# A minibinder against bacterial phosphoheptose isomerase

The starting design is an 89-residue minibinder that lays its third strand alongside a strand of the target, phosphoheptose isomerase, and rests its helix on a neighbouring, mostly hydrophobic surface. Nothing here has been assayed: all structures and effects on binding are a model's predictions.

Target sequence: MRIAFDVDGVISEAPEFFATLTQALCAAGHQVYIITDHDAYYRTQRETELRQWGIAYDKLVIAGQKEGVCHRHGIHFALDDAALEYFPNSRIIQLGLVELDGSAEPSTETPVPS

Starting design: GKVDIDGIEGFKEEDLEKDEELELYVEEDKITIIHTFLVPLKSDPKKALSFDPIYTFPKSDDEKKNIKKILKALKQMNELRKIMKKVQQ

Binder residues K46, A48, S50, D52 and I54 form backbone hydrogen bonds with target L100, V98, G96, Q94 and I92, respectively. Between them, binder L49 and F51 reach hydrophobic side chains around target F17 and L95. The binder helix covers target M1, I3 and F77 and continues over target L25, L21 and F17.

Each mutant is compared with the parent sequence, the best design so far. Residues belong to the binder unless marked as the target's.

## The paired strand and its surroundings

The first mutant combines P40D, L41Y, P45K and E79D, and predicted affinity falls. Y41 settles against target A14 and F17, but the aspartates give up the contacts of P40 with target L100 and E79 with target M1. Those losses may outweigh the gain, while position 45 stays peripheral.

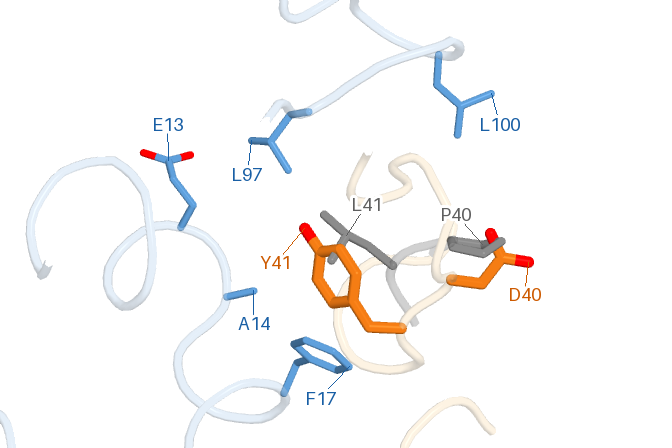
L41Y and P40D near target A14, F17 and L100, with old side chains gray, new ones orange and target residues blue. Dashes in these pictures mark polar contacts in a single prediction; the description keeps to bonds found in a majority of the models.

With Y25F, K47F, S50T and I54V, predicted affinity is lower. F47 and V54 keep their predecessors' partners, and position 25 stays clear of the target. T50 even adds a hydrogen bond to the backbone of target G96 and a contact with target V98, so the contacts do not explain the decline.

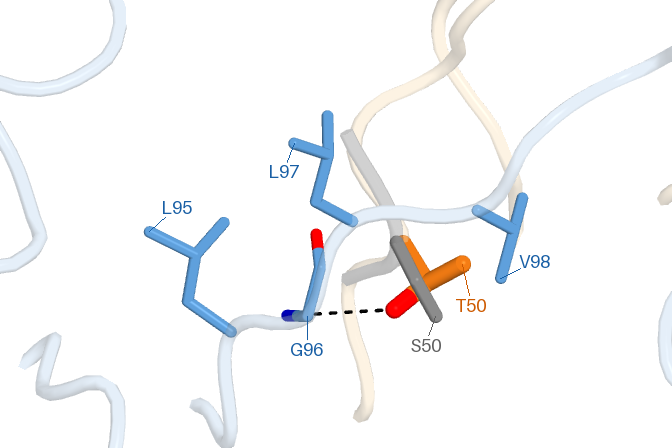
S50T beside target G96 and V98.

E79K alone lowers predicted affinity. Lysine still touches target M1, and Y55 gains a hydrogen bond to target R91. No lost contact accounts for the result, though glutamate's charge and length may suit the site better.

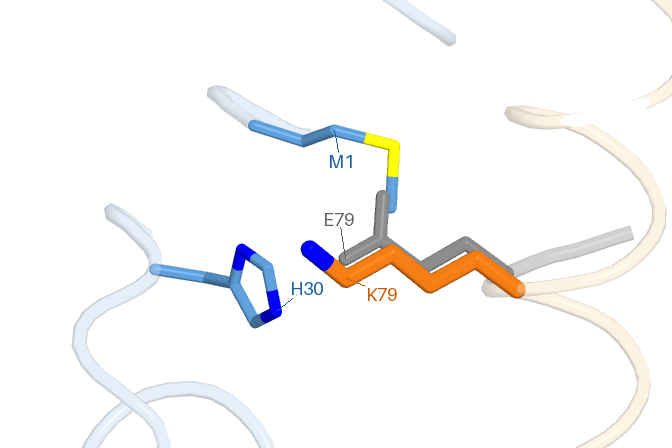
E79K with target M1 and H30.

K30F, T36N, V39F and A48G come together, and predicted affinity falls. F39 meets target F17 as valine does, and positions 30 and 36 contribute little. Glycine keeps the backbone bond to target V98 but has no methyl group for target L100, which L38 now touches. K47 also loses target L97, and Q76 its hydrogen bond to target R91. A more flexible strand is one possible cause.

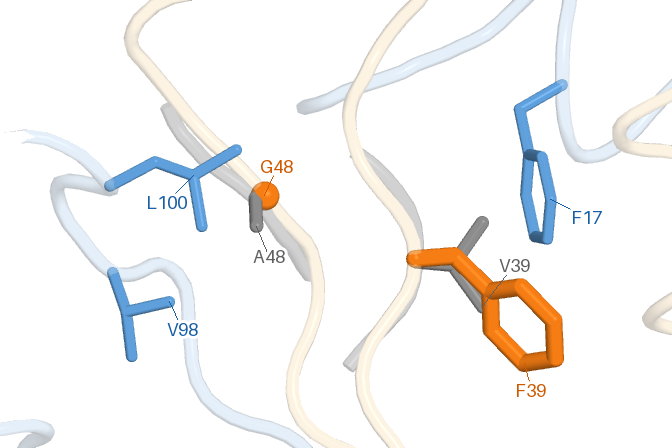
A48G and V39F near target F17, V98 and L100.

The mutant carrying Y25D, L49Y and Y55F has lower predicted affinity. Y49 gains target A14 and L97 but loses target F18, suggesting that the larger, more polar ring sits differently from leucine. F55 stays against target R91. D25 makes no lasting contact, although aspartate could weaken the binder's own strand.

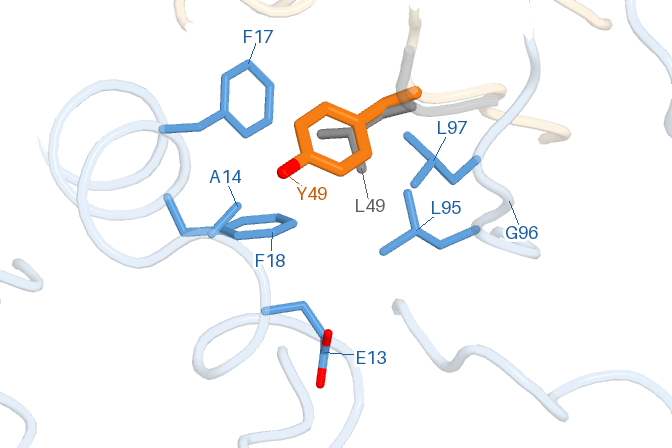
L49Y among target A14, F17, F18, L95 and L97.

## The helix and the adjoining sheet

For E21V, D52Y and L80V, predicted affinity is lower. Y52 adds side-chain contact with target Q94, and position 21 loses only glancing contacts. Where L80 spans target M1, I3 and F77, the shorter valine reaches only the last, and Q76 also leaves target M1. Thinner coverage of this patch may be the cost.

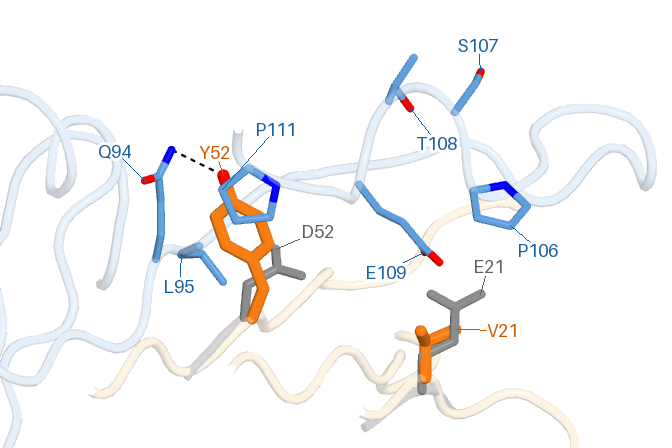
D52Y and E21V with target Q94, P106, S107 and T108.

With the single substitution M84I, predicted affinity rises. Isoleucine lies against target L21 just as methionine does, and neighbouring I83 gains target A24. The less flexible, branched side chain may seat the helix more snugly. This mutant becomes the parent sequence.

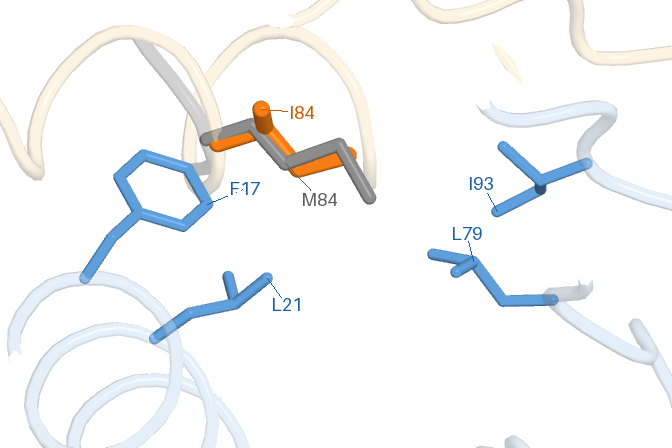
M84I near target F17, L21, L79 and I93.

Adding L49I, S50D, I54L and Q88M makes predicted affinity fall sharply. Position 49 loses target L95, position 88 loses target F17, and D50 trades side-chain contact with target G96 for target V98. L54 keeps target I92. Despite some gains elsewhere, F51, E79 and L80 each lose a partner, suggesting a disturbance across both strand and helix.

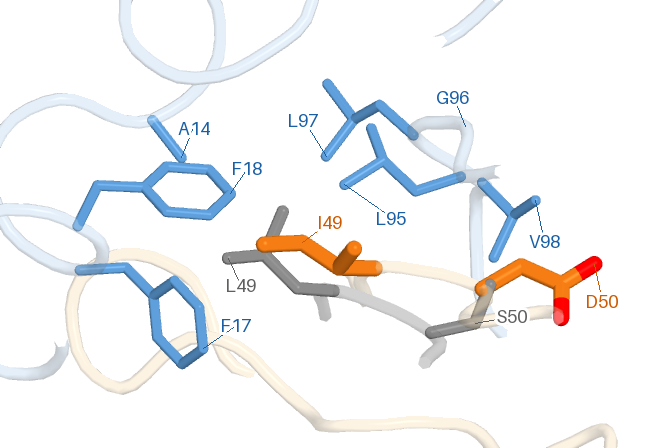
L49I and S50D with target F17, F18, L95, G96 and V98.

F51S, L80P and I83P give a much lower predicted affinity. The model finds no reliable placement for this binder, so new contacts cannot be read. Serine removes the ring that meets target F17, L79, I93 and L95, and the prolines probably disrupt the helix.

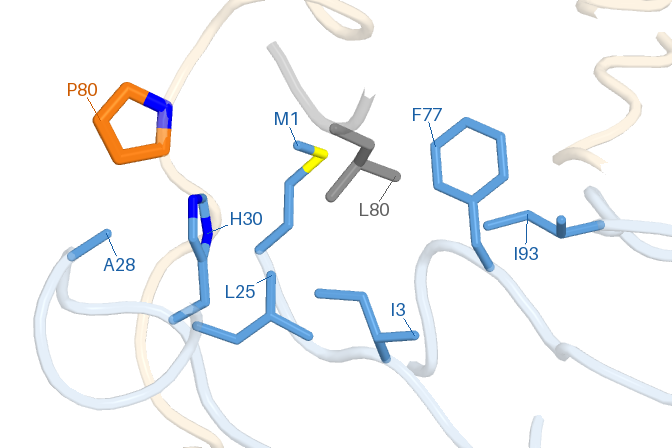
L80P, laid onto the parent's pose, near target M1, I3 and F77.

When A48M, E79Y and L80I are combined, predicted affinity falls. M48 retains target V98 and L100, and Y79 hydrogen-bonds to target H30 as the parent's glutamate does. I80 exchanges target M1 for target I93, while I83 loses target A24. The helix may fit less well, but no substitution is isolated.

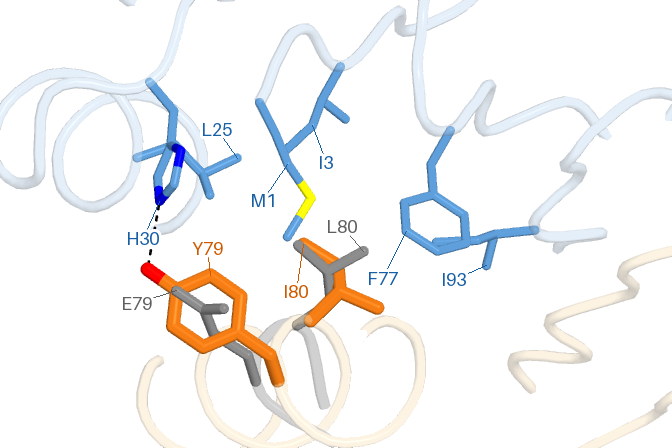
L80I and E79Y with target M1, H30, F77 and I93.

T36K by itself leaves predicted affinity about the same. Neither threonine nor lysine holds a contact with the target from this second-strand position, and the parent sequence is retained.

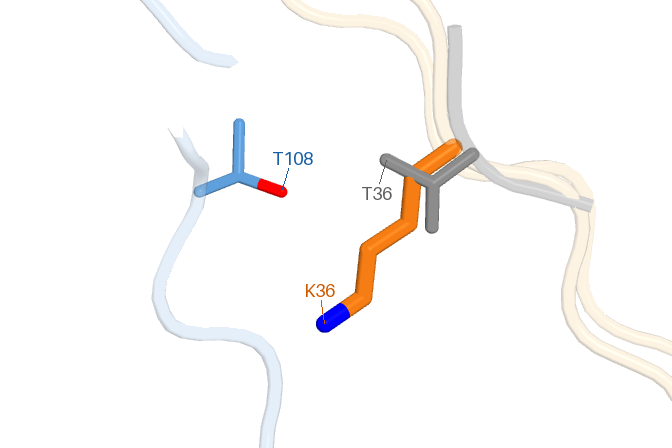
T36K with target T108.

T36K is then combined with L38Q and Q76E, and predicted affinity is higher. Position 76 keeps target M1 but moves its hydrogen bond from target R91 to target H76, a plausible partner for a carboxylate. Q38 only grazes target V98 and L100. Since T36K alone is neutral, the gain probably involves the other substitutions, which are not separated. All three enter the parent sequence.

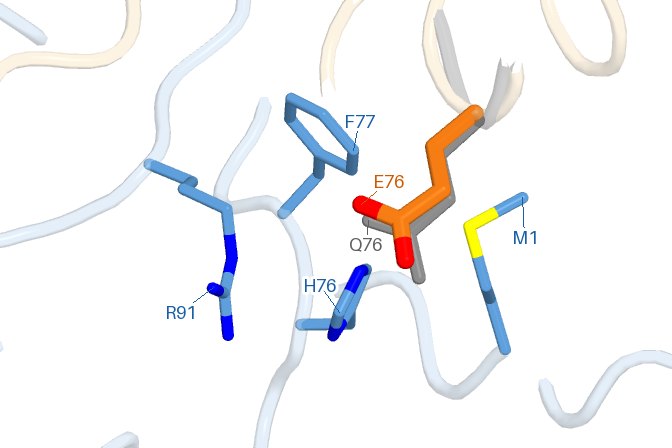
Q76E among target M1, H76, F77 and R91.

## Side chains along the paired strand

With E13F, K46P, A48S and E76R, predicted affinity falls steeply. The binder shifts, and R76 lacks glutamate's hydrogen bond to target H76. S48 adds a bond to the backbone of target V98, but S50 loses one to target G96, I54 loses side-chain contact with target I92, and L80 leaves target M1. P46 keeps its backbone bond, and F13 stays off the interface. The displacement may matter more than any one contact.

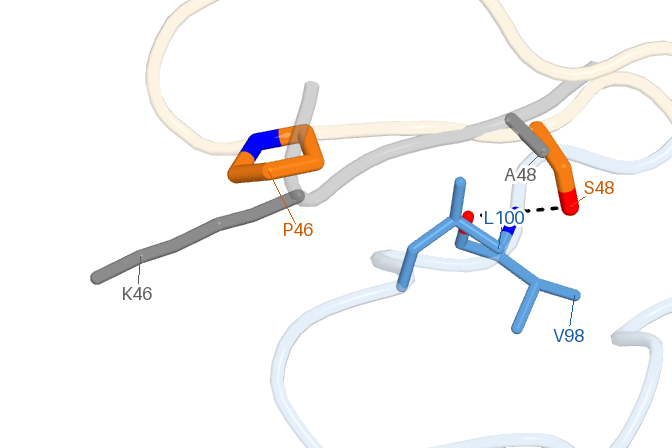
A48S and K46P beside target V98 and L100.

G7K, S50L, D52I and P53F together raise predicted affinity. The backbone pairing holds while L50 adds target V98, I52 leans on target Q94, and F53 reaches target F77 as well as target I93. I54 also gains target L84, whereas K7 makes no lasting contact. Wider hydrophobic coverage is a likely reason, and replacing aspartate and proline may favor a regular strand. All four are carried into the parent sequence.

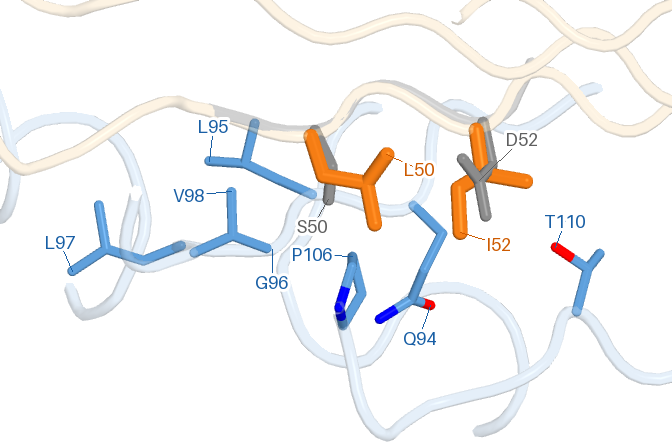
S50L and D52I along target Q94, G96 and V98.

For F51K alone, predicted affinity is far lower. Lysine still touches target I93 and L95 but misses target F17 and L79, and L50, I52 and I54 each lose a contact. A new salt bridge from E76 to target R91 does not compensate. This hydrophobic site appears to need the ring's bulk and to accommodate charge poorly.

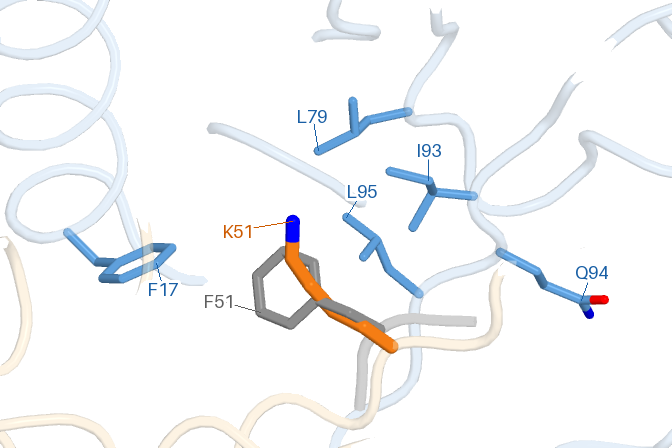
F51K among target F17, L79, I93 and L95.

In the mutant with L41R, A48F, L49S and I84L, predicted affinity falls a long way. No dependable bound structure emerges. In the parent, both L41 and L49 touch target F17, so polar replacements could undo that cluster, although A48F and I84L may also contribute.

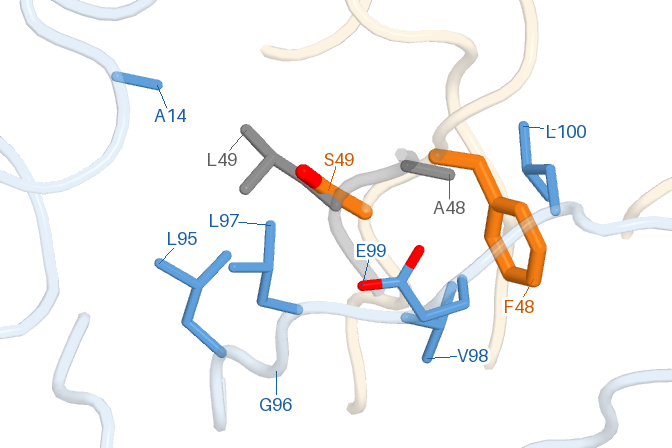
A48F and L49S, laid onto the parent's pose, near target A14, L95, V98 and L100.

L49G on its own gives a much lower predicted affinity. Leucine nestles among target F17, F18 and L95, whereas glycine merely brushes target L95 and G96. L41, F53 and I83 also lose contacts, though E76 gains a salt bridge to target R91. Leucine seems to anchor the surrounding interface.

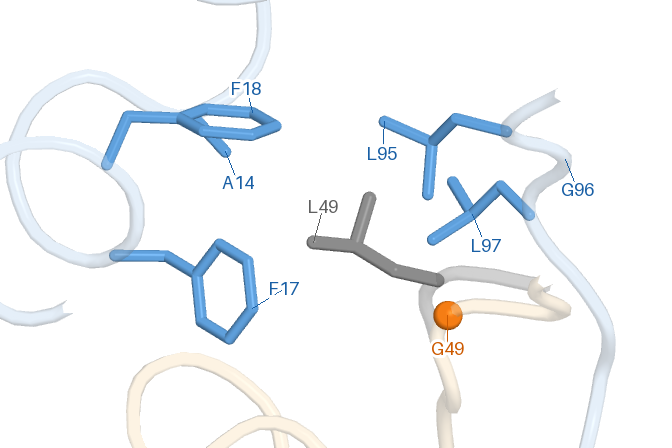
L49G with target F17, F18, L95 and G96.

## The whole interface

The best design carries G7K, T36K, L38Q, S50L, D52I, P53F, Q76E and M84I. Its predicted affinity is far higher than the starting design's, and its interface is modelled with confidence.

Final design: GKVDIDKIEGFKEEDLEKDEELELYVEEDKITIIHKFQVPLKSDPKKALLFIFIYTFPKSDDEKKNIKKILKALKEMNELRKIIKKVQQ

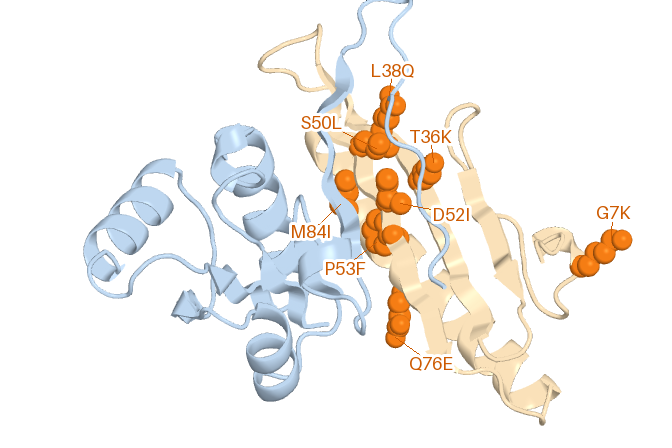
The final complex, with the target pale blue, the binder pale orange and side chains that differ from the start as orange spheres.

The predictions favor a strand whose backbone pairs with the target from I92 to L100, with binder L49 and F51 filling the hydrophobic surface around target F17 and L95. Single substitutions show how costly it is to remove the first side chain or put a charge in place of the second. Hydrophobic residues at binder positions 50, 52 and 53 help as a group. Alanine remains the choice at 48, although its alternatives appear only in combinations.

On the helix, the predictions favor isoleucine at 84 against target L21 and glutamate over lysine at 79, near target H30. Combined substitutions also point, less firmly, to leucine at 80 across target M1, I3 and F77, and to glutamate at 76 beside target H76. The changes to avoid are glycine or polar residues at the strand's hydrophobic anchors, prolines within the helix, and positive charge at 79 and possibly 76.